# Mutational analysis of a minibinder against NADH-quinone oxidoreductase subunit C

The target is an archaeal NADH-quinone oxidoreductase subunit C.

Target sequence: MKLDELKNKFGDKIEVSEDKFGEKWVRVPVDSLVDLLAFLKEQGFDHLSTITGVDTGEEILLMYHLVKFDDKGSDSVNVATKVNRDDSLASSILEVYPSALVYEREVYDLLGVKFEGHKGLKRILLPDDLPEGYHPLRKDFDPKKFEAV

Starting binder sequence: GRRIYIKIIGVDVQNSRFLSRERVEELYEKYRDLIEKALEDAFKGVRVREGNYLVTAYSKKEGNRWFANVTLLVEEDGKLVYFKVHVYVIDD

Predicted structure:
């Protein structure tokens, strides 16, 4: 049912798959991410469990973990998108999921991804006074560049 | 009643890989006291940062629902591990 609605709305822009644990994945271009998440929220996926970021060395993967609760239990879907490592920018999803505030700050803090529309984006895990470019989950992170005297 | 949903994610940072379910469970057990203390403090509205581990904990209440999130960045056997625990609670 909802897969047909996804295909009708997003067509060839998305790729849908199921992993070995039975979880559904939807891959979407970053410029269609907010529209896809808004659609999924309308379909009852109203809870964002977390946002996970991974630097592959070629790009940064952003994964949005969504849950729909009903009387029978829960249903989940994971939305994945890619951003460039050199100019890591995505649209903020705060207007869809206000709970994303913390998760976007974690991804910024650890990976250096910026979120357009996230006012006051700042570190939340690492100290506020770390130098610009200190993002320890990046593949090119070298702690020796940041060692204090 | 109260329904509880828990999501746990572990990442081997250097190899850009999710940890196995078994490895995630092992690390949860190893850091259980730290995680549970951080969750308790987060549900009291206290943001947590622990000096020997990079820990943050955060909670938010949305009506009869609330969540807490704990993130750990730790070194295990010379490997950097990014470990996240999300707890979502529904009180009906």

Every structure described here, and every gain, loss or lack of change, is computed rather than measured.

## Contacts around target His47, Asp55 and Ser99

The first mutant carries His86→Met in binder strand 6, where the histidine hydrogen-bonds to target His47, Tyr103 and the Ser49 backbone. Given this mutation, the model expects diminished binding, so the starting design remains the incumbent. No reliable pose emerges, plausibly because methionine cannot replace those polar bonds.

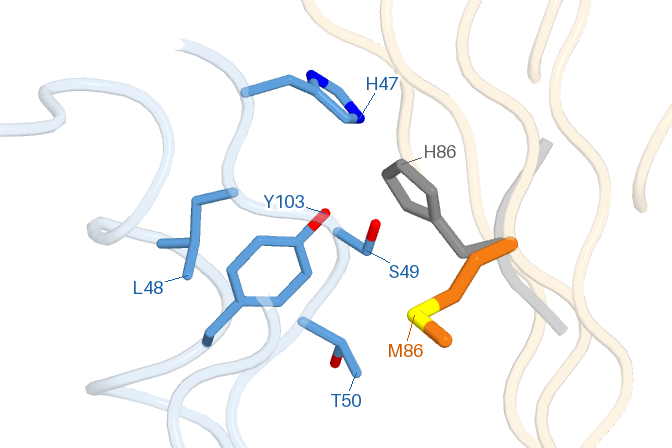
His86→Met, overlaid on the earlier pose near target His47, Ser49 and Tyr103, with the old side chain gray, the new one orange and target residues blue. Throughout, dashed lines are the polar contacts of just the one model drawn; the discussion ignores those that don't recur across predictions.

The next mutant pairs His86→Thr with Ser16→Asn, replacing a strand 2 serine that hydrogen-bonds to target Lys139 and the Asp55 backbone. Once both are introduced, the predicted interaction weakens. The binder cannot be placed with confidence, and disruption of either polar site could be responsible.

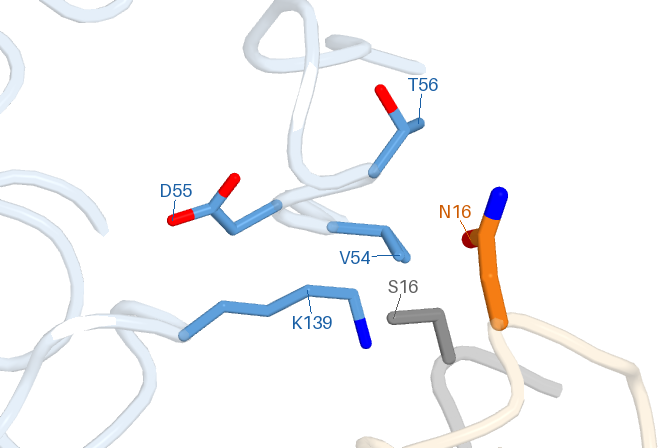
Ser16→Asn near target Asp55 and Lys139.

Val24→Ile alters a helix 1 residue with no stable target contact, while Lys60→Phe replaces a strand 4 lysine that grazes target Pro98. Predicted binding rises, and this mutant becomes the incumbent. Binder Ile24 still makes no stable contact, whereas Phe60 rests against target Ser99. The added packing may help, although an effect of Ile24 on the binder's fold cannot be excluded.

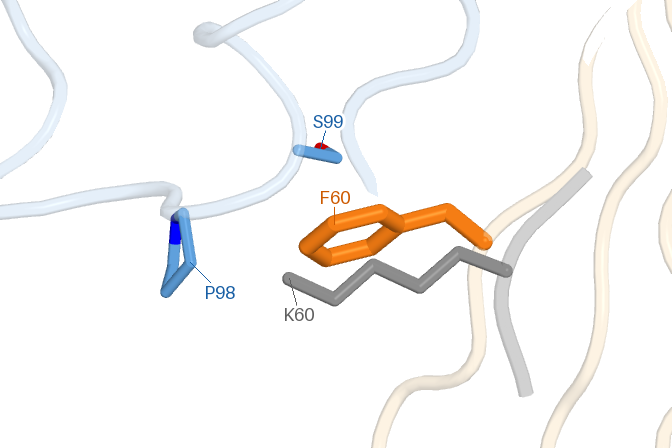
Lys60→Phe beside target Pro98 and Ser99.

Lys7→Arg changes a strand 1 residue lying against target His65, and Ser16→Arg replaces the serine bonded to target Asp55 and Lys139. Given the pair, the model expects greatly diminished binding. It finds no dependable pose, perhaps because one or both sites lack room for a guanidinium group.

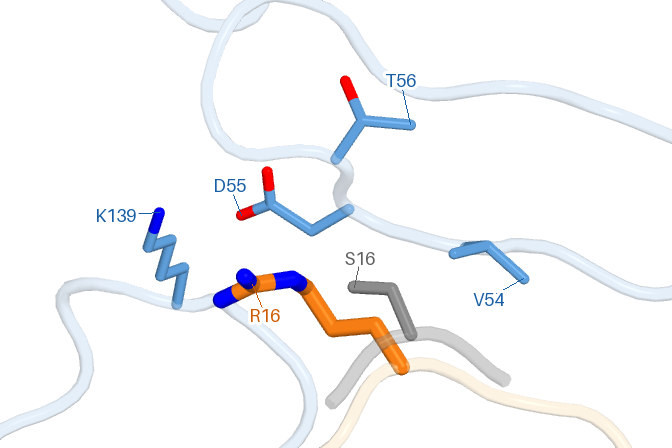
Ser16→Arg near target Asp55, Thr56 and Lys139.

Tyr88→Asp replaces a strand 6 ring that contacts target His47 and Phe69. Once it is introduced, the modelled interaction weakens. The aspartate only brushes target Ser49, and among other shifts, binder His86 loses its bond to target His47. A short, charged side chain probably cannot cover this aromatic patch.

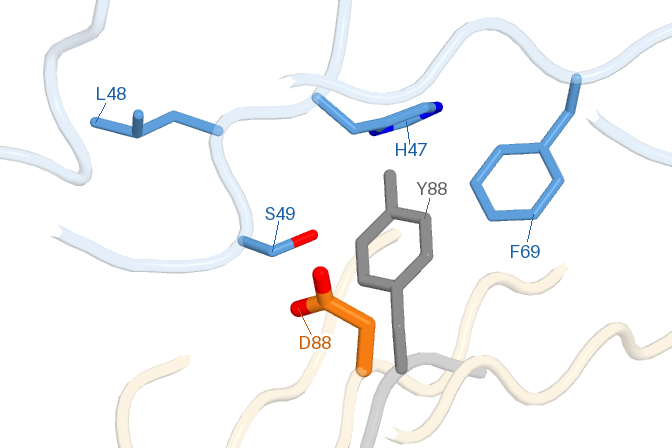
Tyr88→Asp with target His47, Ser49 and Phe69.

## The target's C-terminal segment and the binder's loops

Glu75→Ile changes a strand 5 residue lacking stable target contacts, and His86→Asn replaces the histidine bonded to target His47 and the Ser49 backbone. Computed binding rises, and both mutations are carried forward.

Binder Ile75 now packs against target Pro143, Phe146 and Glu147, and binder Leu73 and Leu80 also reach Phe146. Binder Asn86 keeps the bond to the Ser49 backbone. The new hydrophobic cluster is a plausible source of the gain, but neither mutation is tested alone.

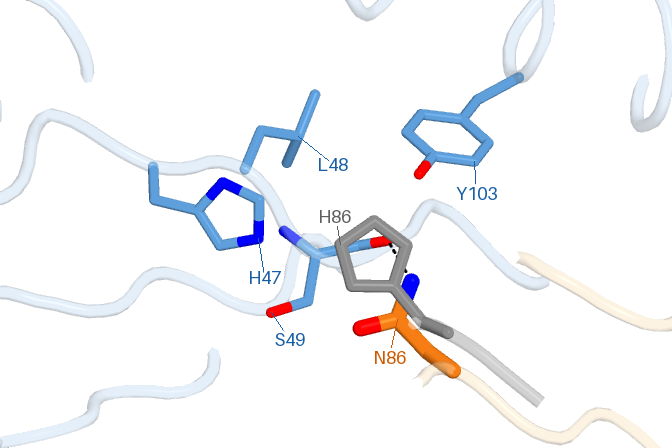
His86→Asn near target His47, Ser49 and Tyr103.

Val13→Phe and Asn52→Phe alter two binder loops, where the valine contacts target Leu137 and the asparagine skims target Phe146. Given these mutations, the model expects sharply diminished binding. No convincing complex forms. Either ring might crowd its surroundings or distort its loop.

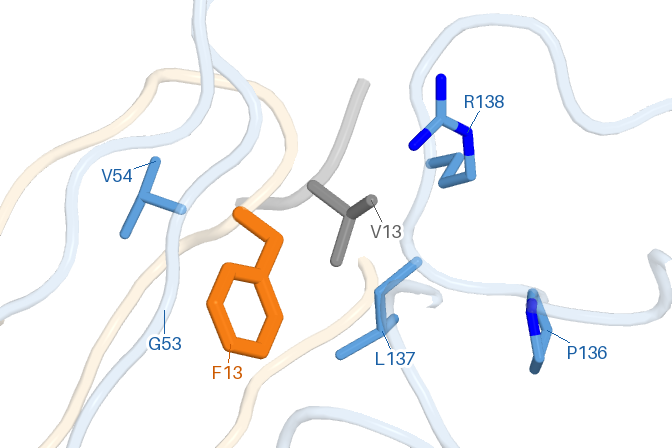
Val13→Phe near target Val54, Pro136 and Leu137.

Ser16→Asn returns with Phe67→Ile, changing the serine bonded to target Asp55 and Lys139 and a strand 5 ring that touches target His47. Once both are introduced, the predicted interaction weakens markedly. Binder Ile67 still touches His47, but Asn16 lies against target Val54 and Thr56 without either hydrogen bond. Every mutant replacing Ser16 fares worse, suggesting a need for its small hydroxyl side chain, though each carries a second mutation.

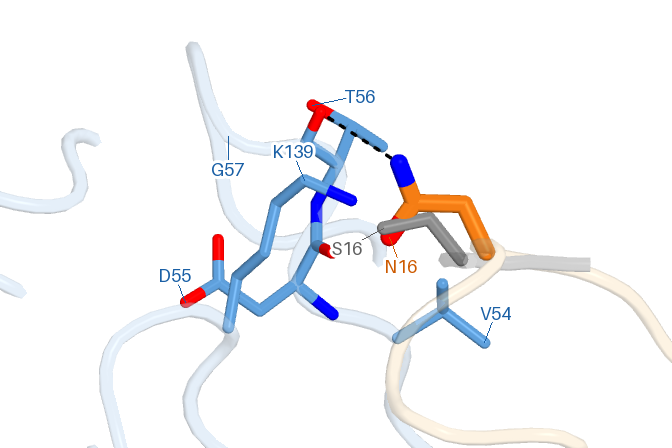
Ser16→Asn with target Val54, Asp55, Thr56 and Lys139.

Asn52→Leu replaces the loop residue at the edge of target Phe146, and Ile90→Trp enlarges a strand 6 residue resting on target Phe69. Predicted binding drops steeply. Without a trustworthy pose, a disturbed loop cannot be distinguished from crowding by the tryptophan.

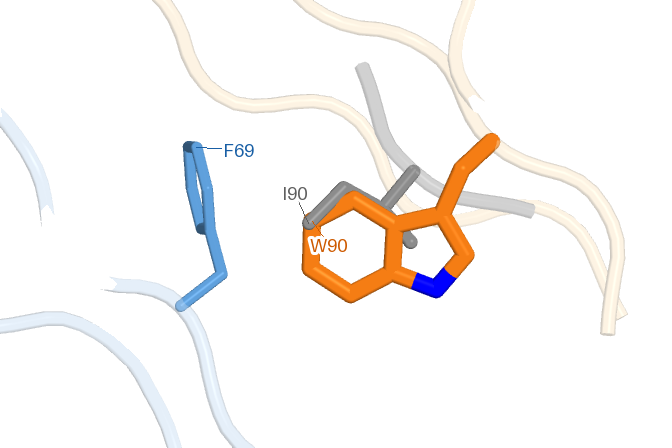
Ile90→Trp beside target Phe69.

## The binder's sheet near target Leu125 and Glu106

Thr56→Phe replaces a strand 4 threonine in contact with target Leu125. Given this single mutation, the model expects improved binding, and the mutant becomes the incumbent.

The ring spans target Val102, Ile124 and Leu125, while binder Arg47 and Arg49 gain packing against target Leu125 and Val149, respectively. Phenylalanine probably buries a hydrophobic patch that the smaller, partly polar threonine leaves incompletely covered.

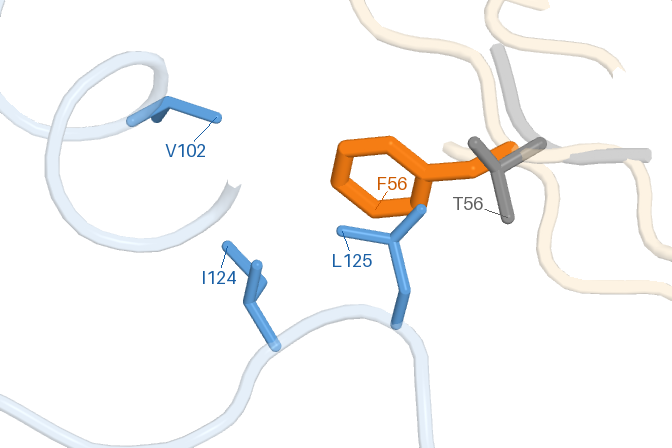
Thr56→Phe with target Val102, Ile124 and Leu125.

Thr71→Lys and Ile75→Tyr both lie in strand 5. The threonine hydrogen-bonds to target Glu106 and touches Leu125, and the isoleucine contacts target Pro143, Phe146 and Glu147. Once the mutations are introduced, the computed interaction weakens. Binder Lys71 nevertheless forms a salt bridge with Glu106, and Tyr75 additionally reaches target Lys144. These contacts do not explain the decline, which may reflect the cost of burying a charge or packing lost elsewhere.

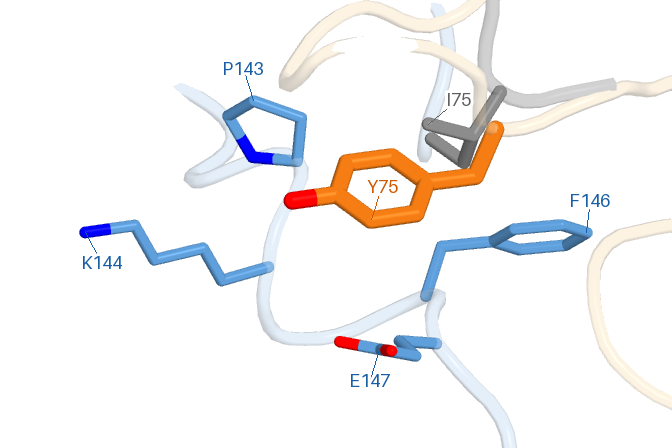
Ile75→Tyr near target Pro143, Lys144, Phe146 and Glu147.

Asn52→Leu now appears alone, at a loop position that only grazes target Phe146 and Glu147. Modelled binding drops sharply. The leucine makes no lasting contact, and the losses elsewhere include the bond from binder Arg49 to the target Phe146 backbone. Asparagine may support a loop shape that hydrophobic replacements disfavor, which would also fit both earlier mutants at this position.

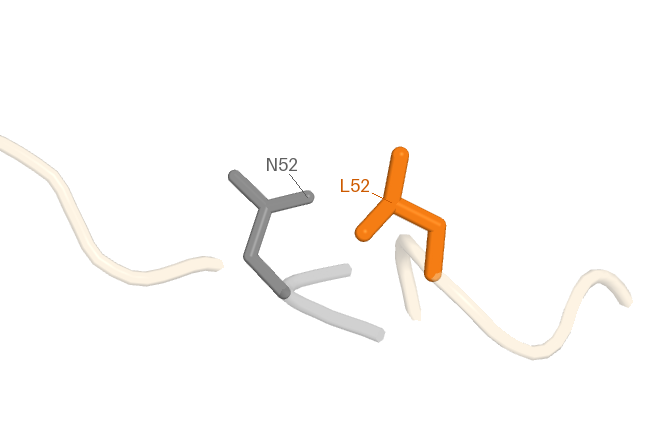
Asn52→Leu, with the old binder overlaid on the new pose and no target residue near enough to draw.

Asn69→His replaces a strand 5 residue hydrogen-bonded to target Tyr103, and Tyr88→Leu replaces the ring against target His47 and Phe69. Given both, the model expects essentially unaltered binding, and the incumbent stays. Binder His69 still touches Tyr103 and now bonds to target Thr50, while Leu88 has no stable contact. Gains and losses across the interface may offset each other.

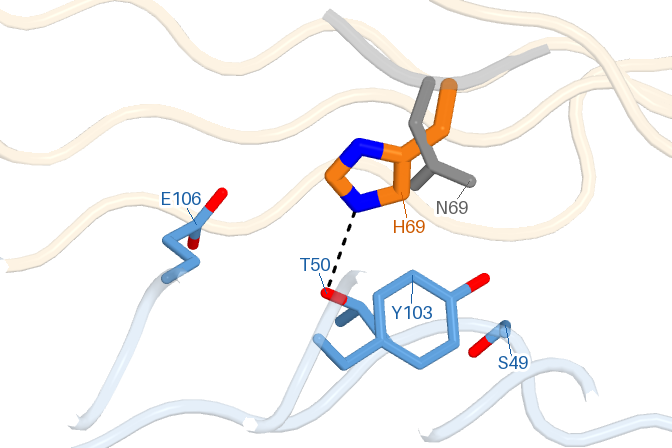
Asn69→His near target Thr50, Tyr103 and Glu106.

## Contacts with the target's loops and strands

Gln14→Asn shortens a loop residue that touches target Pro143 and bonds through its backbone to target Lys139. It comes with Leu54→Pro, at a strand 4 position contacting target Leu125, Leu126 and Phe146. Once they are introduced, the predicted interaction weakens severely. The pose is uncertain, but proline is a reasonable suspect because it lacks the backbone NH used in strand pairing.

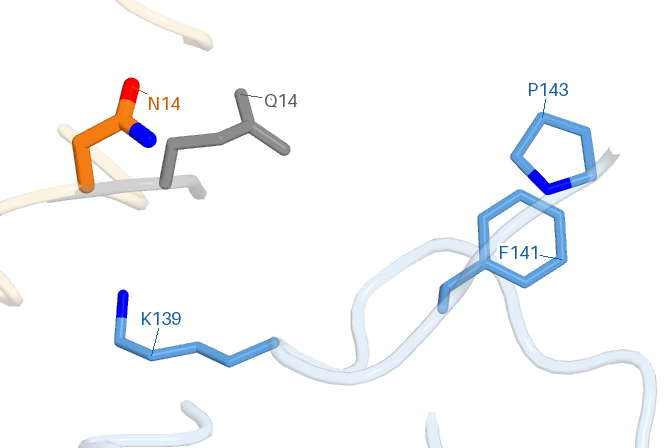
Gln14→Asn near target Lys139, Phe141 and Pro143.

Gln14→Arg changes the same glutamine, and Asn15→Pro replaces its neighbor, which lightly touches target Lys139. Predicted binding drops substantially. Binder Arg14 bonds to the backbones of target Lys139 and Phe141, but Pro15 makes no stable contact and binder Ser16 loses its bond to Lys139. A reshaped loop may cost more than the new bonds provide.

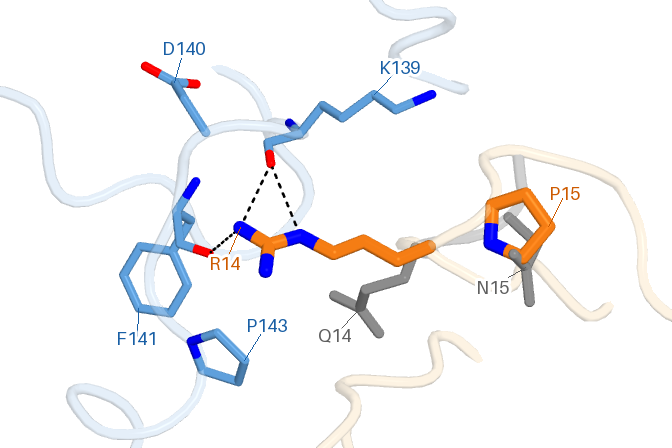
Gln14→Arg and Asn15→Pro near target Lys139 and Phe141.

Tyr5→Val replaces a strand 1 ring lying against target Phe69. Given this mutation, the model expects greatly diminished binding. Valine does not hold the contact, and binder Arg3 loses its bond to the target Asp70 backbone. The tyrosine probably anchors this end of the strand.

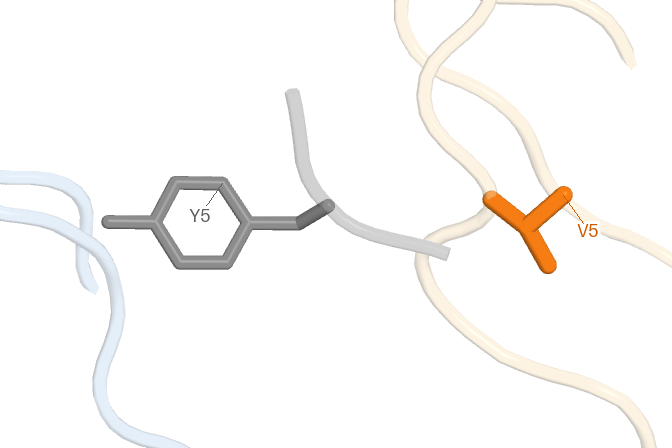
Tyr5→Val, with the old binder overlaid on the new pose and no target residue within drawing range.

Leu54→Gln changes the leucine against target Leu125, Leu126 and Phe146. Lys84→Leu accompanies it, replacing a strand 6 lysine that hydrogen-bonds to target Thr50 and forms a salt bridge with Glu106. Once both are introduced, the modelled interaction weakens greatly. No credible pose remains. A polar group on a hydrophobic patch, a lost charge pair or both could account for this.

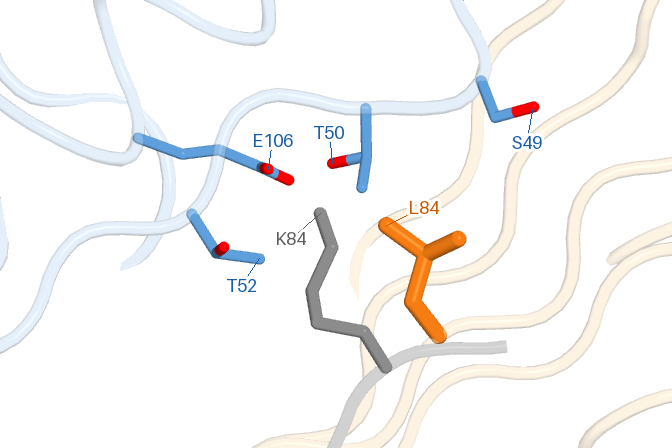
Lys84→Leu near target Thr50 and Glu106.

Arg47→Val replaces a strand 3 arginine that bonds to the target Ile124 backbone and touches Leu125, while Leu80→Glu replaces a strand 6 leucine against target Pro136 and Phe146. Computed binding drops steeply. Both new side chains make only glancing contact. Valine has no side-chain donor for the hydrogen bond, and glutamate likely suits the nonpolar surface poorly, but their shares of the loss are unresolved.

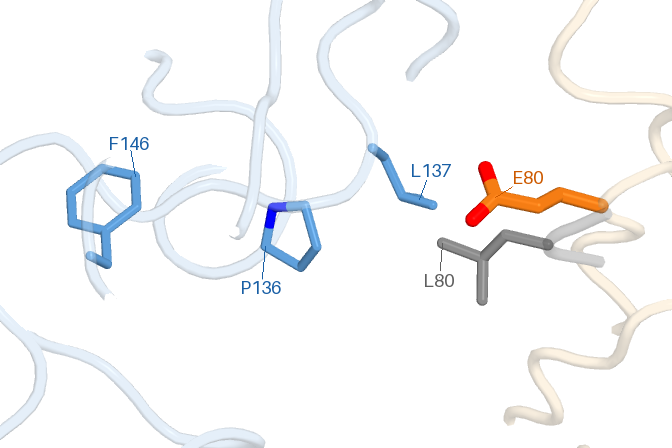
Leu80→Glu near target Pro136, Leu137 and Phe146.

## The whole interface

The best design carries Val24→Ile, Thr56→Phe, Lys60→Phe, Glu75→Ile and His86→Asn. It is predicted to bind far better than the starting design, and its interface is modelled with confidence.

Final binder sequence: GRRIYIKIIGVDVQNSRFLSRERIEELYEKYRDLIEKALEDAFKGVRVREGNYLVFAYSFKEGNRWFANVTLLVIEDGKLVYFKVNVYVIDD

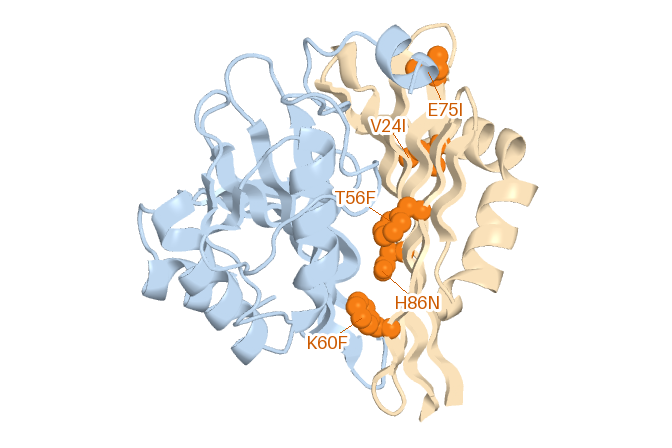
The final complex, with the target pale blue, the binder pale orange and side chains that differ from the start as orange spheres.

The predictions favor a binder sheet that covers the target's nonpolar patches. The clearest case is binder Phe56 over target Val102, Ile124 and Leu125, the only gain traced to a single mutation. Hydrophobic residues at binder positions 54, 73, 75 and 80 gather around target Phe146. Target Phe69 is best met by a ring at binder position 5, supported by Tyr88 and Ile90, although Leu88 is tolerated alongside His69.

The favored polar contacts, inferred mostly from paired mutations, are a small hydroxyl at binder position 16 for target Asp55 and Lys139, binder Thr71 and Lys84 for target Glu106, and binder Arg47 for the target Ile124 backbone. Asparagine or histidine at binder position 86 suits target His47 and Ser49.

The predictions argue against methionine at binder position 86, aspartate at 88, valine at 5 and hydrophobic replacements for Asn52, even though that asparagine scarcely meets the target. With less certainty, they also disfavor proline at binder positions 15 and 54, and polar or charged substitutes for Leu54 and Leu80.